# Editing a minibinder against a periplasmic heavy metal sensor

Target, a periplasmic heavy metal sensor or one domain of it: MRTWKRLGIGLLMTTMLIGGGMASAQQGPAKEADPFQSLGLSTDQRNKLDAAQGELTKTFGKLRDKVVDSDTKLRKLLVDKKASDKEIDQAANQLLATQGEVLLAQVRFRKALRQILEQGQLTKLSQGNGK

Starting minibinder: SEELLRRMRRIFLRVARERFGVDDEEEAERYFRAFMRRFRRLFPGALDPEDEEEESRALDDVRFYARSFLFLLFPFR

Predicted complex (target, then binder):
């Protein structure tokens, strides 16, 4: 029971952010927070966007524990006078590596958007969707 | 608790303003409400931590998922 709830958490974030078949059960919040709504997406573009957002959300779900745990570990070590400099350095390097994985995931999503959207749509999105 | 929710809101609004340029309070509040609906489903009981360690972890989760949530909305900010 509780294991199932934890396993499904990352997928719920994707569903709530994207309009589409999966979002039909979560339709209210997606309308208020959908910056892609005004871009005039074709059906094909919408499907590709949904897939890219799903992949990113899946990746974020896998990275969540690593980022939060590595950040928490470093902070605890820094206030613990018994912690060695080596332990602190190792925790800092792990946090940096995990943050790098998040950055690379974000860049992959941005590259996917460049492939999916037309130039005018991409420009509009980059300007905060017309302010 | 009400105080924990206020701290989560403060973190979210700061990320929204500083990382994503969401300066309009009413807009940011709408995003925060949408975020919290998803966050509470992801972390049932996050608003009822048993000790300070659980509370601190919930706030760390808010920092991570606020950035993730807002990045999906504003990937070029």
């Amino acid at each position: 029971m509780r294991t199932w709830k934890r396993l499904g958490i990352g997928l719920l974030m994707t569903t709530m952010l994207i309009g589409g078949g999966m979002a039909s059960a979560q339709q209210g919040p997606a309308k208020e927070a959908d910056p892609f709504q005004s871009l005039g997406l074709s059906t094909d573009q919408r499907n590709k966007l949904d897939a890219a957002q799903g992949e990113l959300t899946k990746t974020f779900g896998k990275l969540r524990d690593k980022v939060v745990d590595s950040d928490t570990k470093l902070r605890k070590l820094l206030v613990d006078k018994k912690a060695s400099d080596k332990e602190i350095d190792q925790a800092a390097n792990q946090l940096l590596a995990t943050q790098g994985e998040v950055l690379l995931a974000q860049v992959r999503f941005r590259k996917a958007l460049r492939q999916i959207l037309e130039q005018g749509q991409l420009t509009k999105l980059s300007q905060g969707n017309g302010k | 608790s009400e105080e924990l929710l206020r701290r989560m809101r403060r973190i979210f609004l700061r990320v929204a303003r500083e990382r994503f340029g969401v300066d309009d309070e009413e807009e940011a509040e709408r995003y925060f409400r949408a975020f919290m609906r998803r966050f509470r489903r992801l972390f049932p009981g996050a608003l009822d931590p048993e000790d300070e360690e659980e509370e601190s972890r919930a706030l760390d989760d808010v920092r991570f998922y606020a950035r993730s949530f807002l990045f999906l909305l504003f990937p070029f900010r």

All structures and outcomes here were computed, with no affinity measurements behind them.

## Helix 2 and the C-terminus

Candidate 1 changed binder Arg38 to Gln and Arg77 to Trp. Arg38 had rested on target Met16, while Arg77 had only grazed target Gly128. Computed binding fell sharply from that of the starting design. No reliable pose emerged, so contacts could not explain the loss.

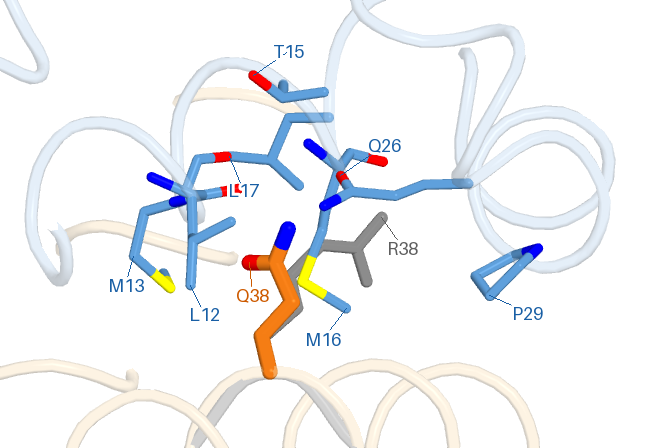
Arg38 to Gln, overlaid on the earlier pose near target Met16, Leu17 and Pro29, with the old side chain gray, the new one orange and target residues blue. Dashes in these pictures mark polar contacts in a single prediction; some don't hold up in repeat predictions, and the text doesn't count them.

Candidate 2 changed only Arg38 to Lys, again beside target Met16. The edit was predicted to be tolerated, with no clear gain, and the starting design remained the running best. Lys38 lay against target Leu17, presumably a similar use of a long, positively charged side chain.

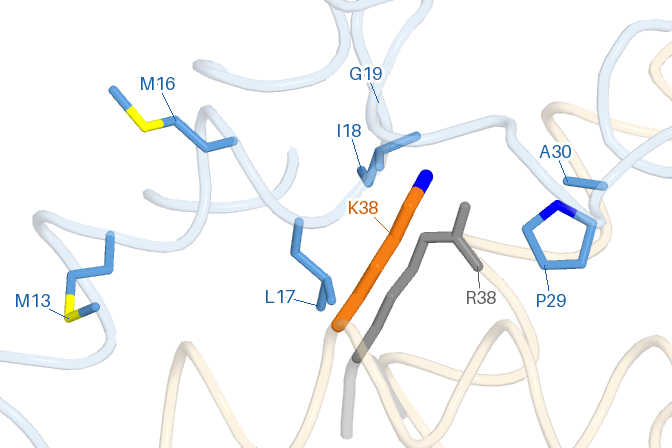
Arg38 to Lys, near target Met16 and Leu17.

## Helix 3 and its surroundings

Candidate 3 combined Asp60 to Val with Ser68 to Leu. Asp60 had formed a salt bridge with target Arg75 but sat near the like-charged target Asp71; Ser68 had touched target Phe60. The predicted effect was strongly positive, making this the running best. Val60 met target Val68, and Leu68 reached target Met13, Leu56, Thr57 and Phe60. Relieving repulsion and filling a hydrophobic patch could both have helped.

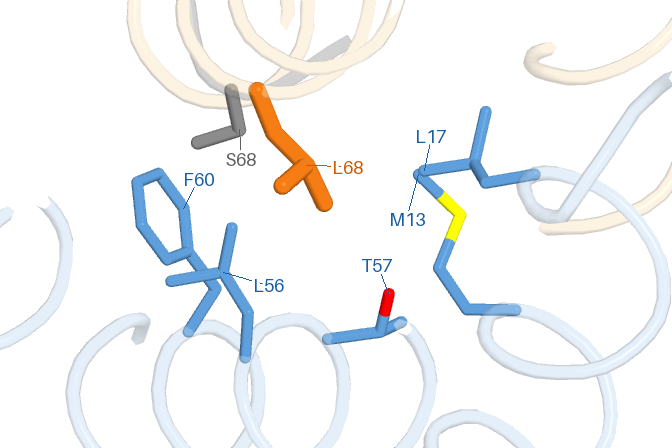
Ser68 to Leu, among target Met13, Leu56, Thr57 and Phe60.

Candidate 4 changed that Leu68 to Phe, along with Arg77 to Asn. Arg77 had been hydrogen bonding with target Arg110 and Asn129. Computed binding went down. Phe68 occupied much the same patch, trading target Met13 for Leu17, while Asn77 lost the hydrogen bonds. An oversized ring or a loosened tail may have been responsible.

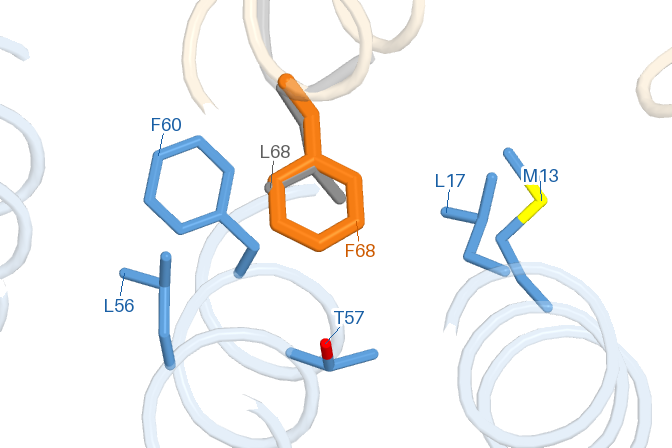
Leu68 to Phe, near target Leu17, Leu56 and Phe60.

Candidate 5 paired Asp61 to Met with Phe64 to Tyr. Asp61 had made a salt bridge to target Arg64, and Phe64 had nestled among target Phe60, Leu63, Arg64 and Val67. The pair was predicted to be damaging. Met61 traded the bridge for contact with target Val68. Tyr64 hydrogen bonded to target Asp71 and Gln99 but left Phe60, Leu63 and Arg64, suggesting that its hydroxyl drew the ring from a better hydrophobic seat.

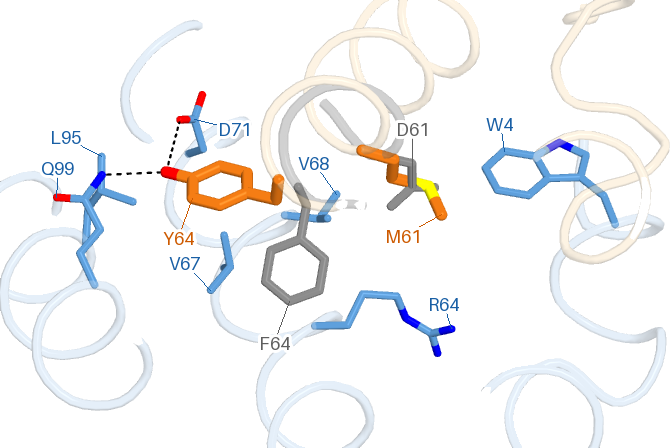
Phe64 to Tyr and Asp61 to Met, near target Arg64, Val68, Asp71 and Gln99.

Candidate 6 changed Phe71 to Thr, removing a ring that touched target Leu56, Gln106, Phe109 and Arg110. Computed binding went up, and the edit was carried forward. Thr71 kept those neighbors except Arg110 and added a hydrogen bond to Gln106, while binder Pro75 gained target Phe36. A compact polar residue apparently suited this partly polar site.

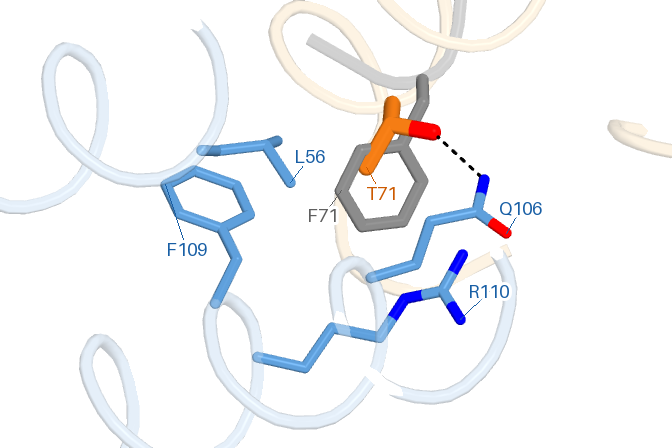
Phe71 to Thr, beside target Leu56, Gln106 and Phe109.

Candidate 7 changed Ile11 to Val in helix 1, at a position without stable target contact. Computed binding was essentially unchanged, and the edit was not kept. Val11 also stayed off the interface, which probably explained the indifference.

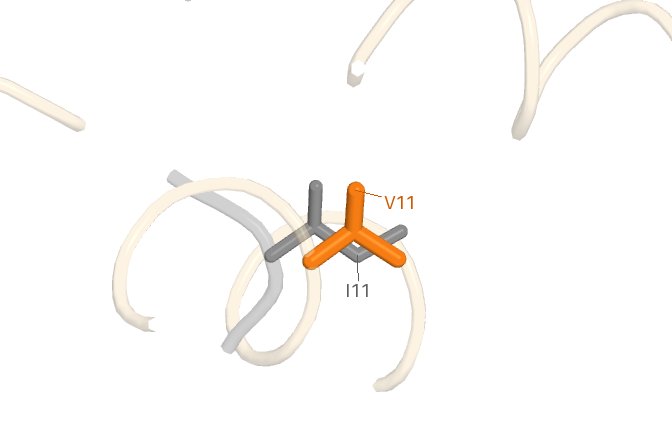
Ile11 to Val, with no target residue close enough to draw.

Candidate 8 made two edits, Asp61 to Leu and Arg67 to Ile. Asp61 had paired with target Arg64; Arg67 had hydrogen bonded to target Gln99 and Gln106 and touched Val102. The combination was predicted to be advantageous and became the running best. Leu61 lay along target Arg64 and Val68, and Ile67 met target Phe60. The extended hydrophobic face seemed to outweigh the lost polar bonds, although neither edit was isolated.

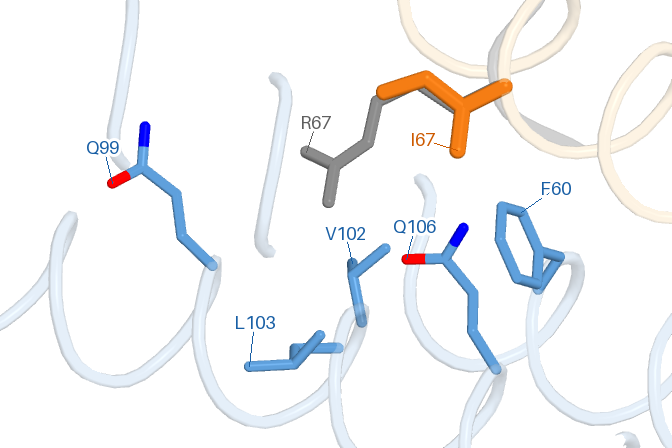
Arg67 to Ile, near target Phe60, Gln99 and Gln106.

## Loops and neighboring helices

Candidate 9 changed Phe43 to Val and Ser56 to Glu. Phe43 had leaned on target Trp4, and Ser56 had skimmed target Arg75. The predicted effect was neutral, leaving the running best in place. Val43 lost Trp4, while Glu56 formed a salt bridge with Arg75. These changes may have been minor or may have canceled out.

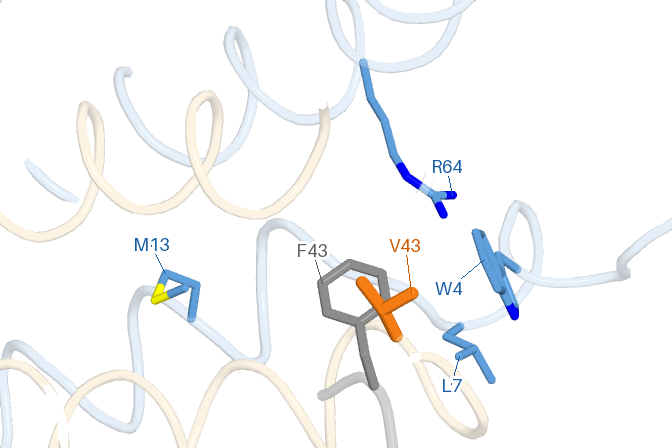
Phe43 to Val, near target Trp4 and Arg64.

In candidate 10, the edits were Glu54 to Leu and Leu61 to Phe. Glu54 had hardly reached target Met1, whereas Leu61 had covered target Arg64 and Val68. The predicted effect was negative. Leu54 met target Lys5, and Phe61 added target Trp4. Binder Phe76 lost its backbone hydrogen bond to target Asn129, but the contacts offered no clear explanation.

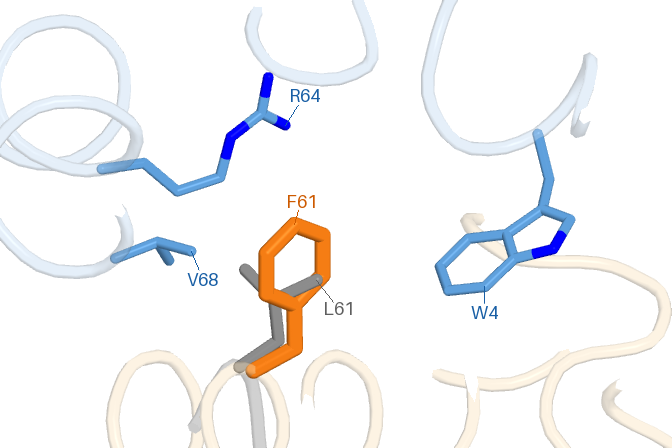
Leu61 to Phe, beside target Trp4, Arg64 and Val68.

Candidate 11 combined Gly45 to Trp with Pro75 to Glu. Gly45 had brushed target Trp4; Pro75 had sat among target Phe36, Phe109 and Leu113, with a backbone hydrogen bond to Arg110. Computed binding dropped steeply. Trp45 made only glancing contacts, and Glu75 retained the proline's partners, but binder Phe76 lost target Arg110 and Asn129. Placing a charge in a hydrophobic pocket was a likely cost, though replacing glycine and proline could also have distorted the loops.

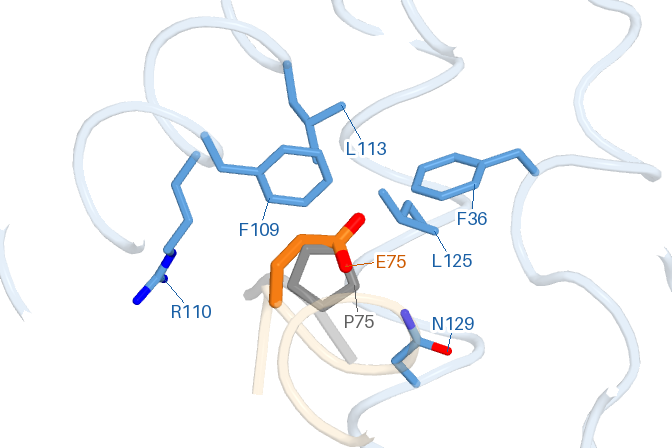
Pro75 to Glu, among target Phe36, Phe109 and Leu113.

Candidate 12 changed Arg38 to Tyr and Arg41 to Gln. Arg41 had rested on target Met16, which Arg38 by then only grazed. The edits were predicted to be tolerated without benefit and were not retained. Neither new residue held a lasting target contact, implying that these arginines contributed little. This cast suspicion on Trp77 in candidate 1, without proving its role.

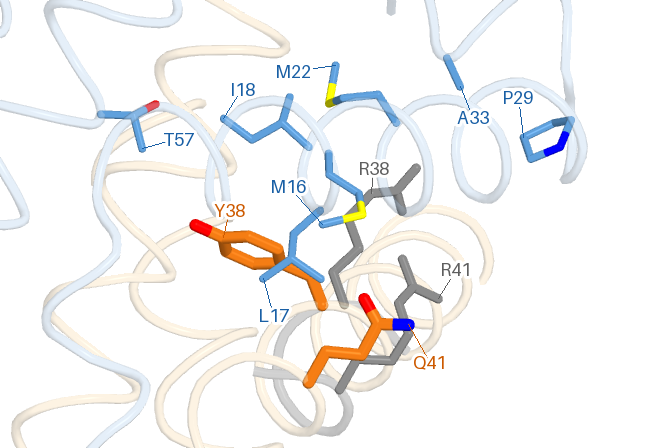
Arg38 to Tyr and Arg41 to Gln, near target Met16, Leu17 and Pro29.

## Contacts across helices 2 and 3

Candidate 13 paired Leu42 to Ile with Phe64 to Val. Leu42 had touched target Leu12, Met13, Met16 and Leu17, while Phe64 had spanned target Phe60, Leu63, Arg64 and Val67. The predicted effect was strongly negative. Ile42 shifted to target Gly8 and Leu12, and Val64 kept only Phe60 and Val67. Valine was plausibly too small for the ring's site, although the shift at 42 could also have mattered.

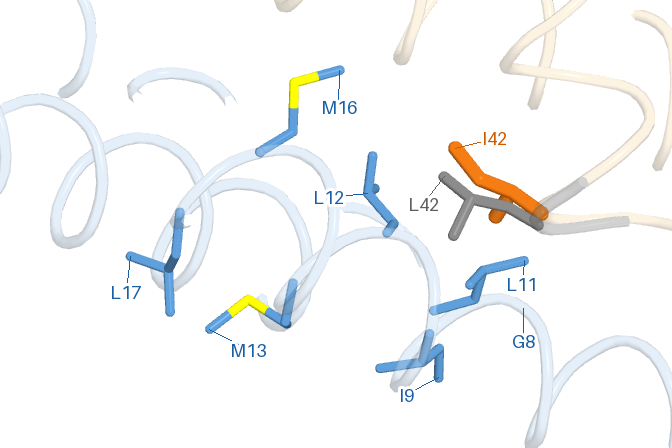
Leu42 to Ile, near target Gly8, Leu12 and Met16.

Candidate 14 changed Leu61 to Tyr and Leu72 to Ala. Leu61 had contacted target Arg64 and Val68, and Leu72 target Gln53 and Leu56. The pair was predicted to be severely damaging. Tyr61 added target Trp4, while Ala72 lost its former partners and touched target Ile18. Lost packing at 72 was one likely cause; the earlier result with Phe61 also raised doubts about a ring at 61.

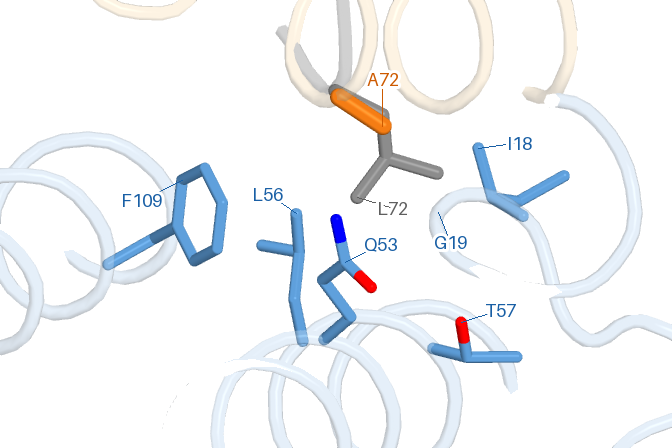
Leu72 to Ala, near target Ile18, Gln53 and Leu56.

Candidate 15 combined Phe20 to Tyr with Leu42 to Ile. Phe20 had lightly touched target Gln106, and Leu42 had lain along target Leu12, Met13, Met16 and Leu17. Computed binding held about level, so the running best stood. Tyr20 hydrogen bonded to Gln106, and Ile42 moved to target Ile18. Unless Tyr20 masked a penalty, Ile42 was acceptable, pointing to Val64 as the main liability in candidate 13.

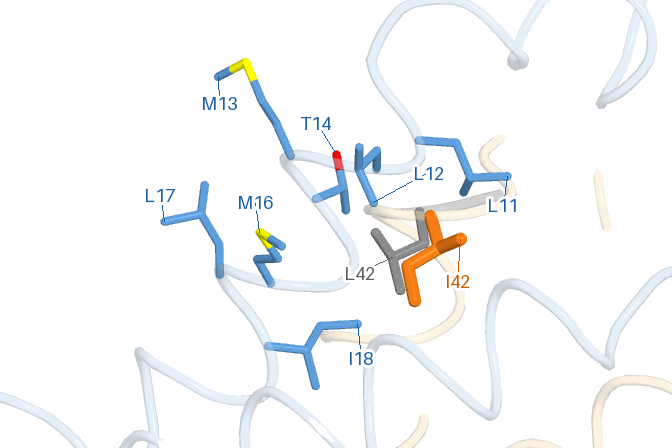
Leu42 to Ile, near target Met13, Leu17 and Ile18.

Candidate 16 changed Val60 to Ala and Leu61 to Asp. Both old residues had touched target Val68, with Val60 also meeting target Asp71 and Leu61 target Arg64. Computed binding declined. Ala60 made no persistent contact, and Asp61 restored the salt bridge to Arg64, which apparently could not compensate for uncovering Val68.

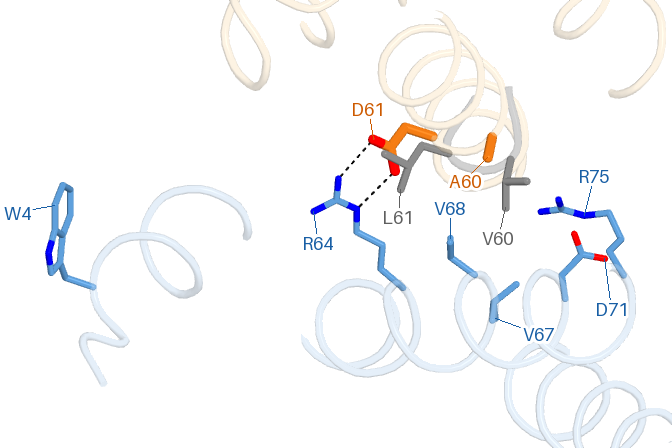
Val60 to Ala and Leu61 to Asp, near target Arg64, Val68 and Asp71.

Candidate 17 changed Glu53 to His, at the site of a salt bridge to target Lys76. The predicted effect was negligible, and the edit was not adopted. His53 only skirted target Thr72 and Lys76, suggesting that this peripheral bridge was worth little.

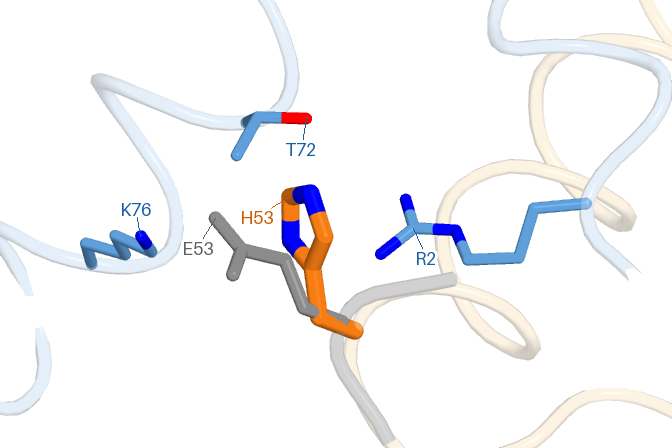
Glu53 to His, near target Thr72 and Lys76.

Candidate 18 paired Leu61 to Asp with Leu68 to Thr. Leu61 had lain against target Arg64 and Val68, and Leu68 against target Leu17, Leu56, Thr57 and Phe60. Computed binding went down drastically. The model found no dependable pose. Because Asp61 had appeared in earlier, well-defined complexes, the smaller, more polar Thr68 was the likelier cause.

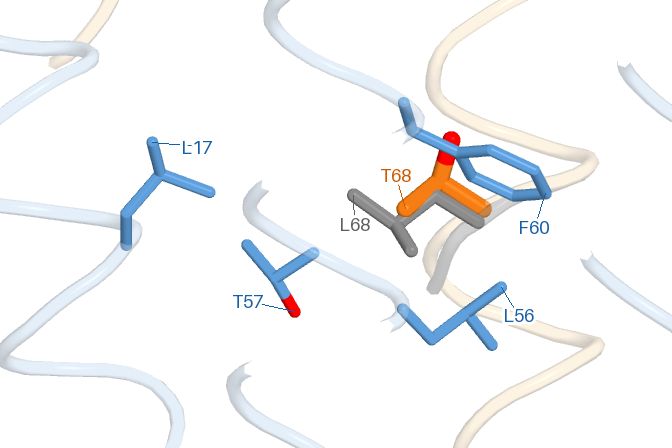
Leu68 to Thr, near target Leu17, Leu56 and Phe60.

## The resulting interface

Candidate 8 was the best design overall, carrying Asp60 to Val, Asp61 to Leu, Arg67 to Ile, Ser68 to Leu and Phe71 to Thr. Its interface was modeled with confidence, and its predicted binding was far above that of the starting design.

Its sequence: SEELLRRMRRIFLRVARERFGVDDEEEAERYFRAFMRRFRRLFPGALDPEDEEEESRALVLVRFYAILFLTLLFPFR

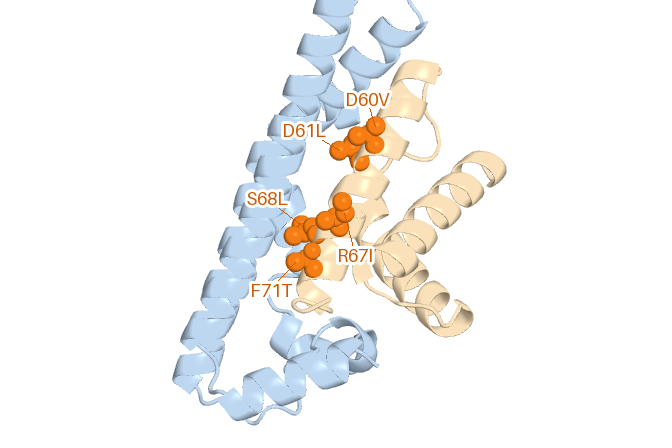
The final complex, with the target pale blue, the binder pale orange and side chains that differ from the start as orange spheres.

The predictions favored a largely hydrophobic face on binder helix 3: Val60 and Leu61 over target Val68, Phe64 and Ile67 against target Phe60, and Leu68 and Leu72 around target Leu56. At binder position 71, they favored a small hydrogen-bonding side chain facing target Gln106. In the tail, the modeled interface placed Pro75 and Phe76 against the hydrophobic surface around target Leu113, with Arg77 hydrogen bonding to target Asn129. Binder positions 38, 41 and 53 appeared more permissive.

The predictions argued against aromatic rings at binder positions 61 and 68, tyrosine at 64, shrinking residues 60, 64, 68 or 72, a charge at 75, and trading hydrophobic packing for salt bridges. Most of these preferences came from paired edits, so the contribution of each position remained an inference.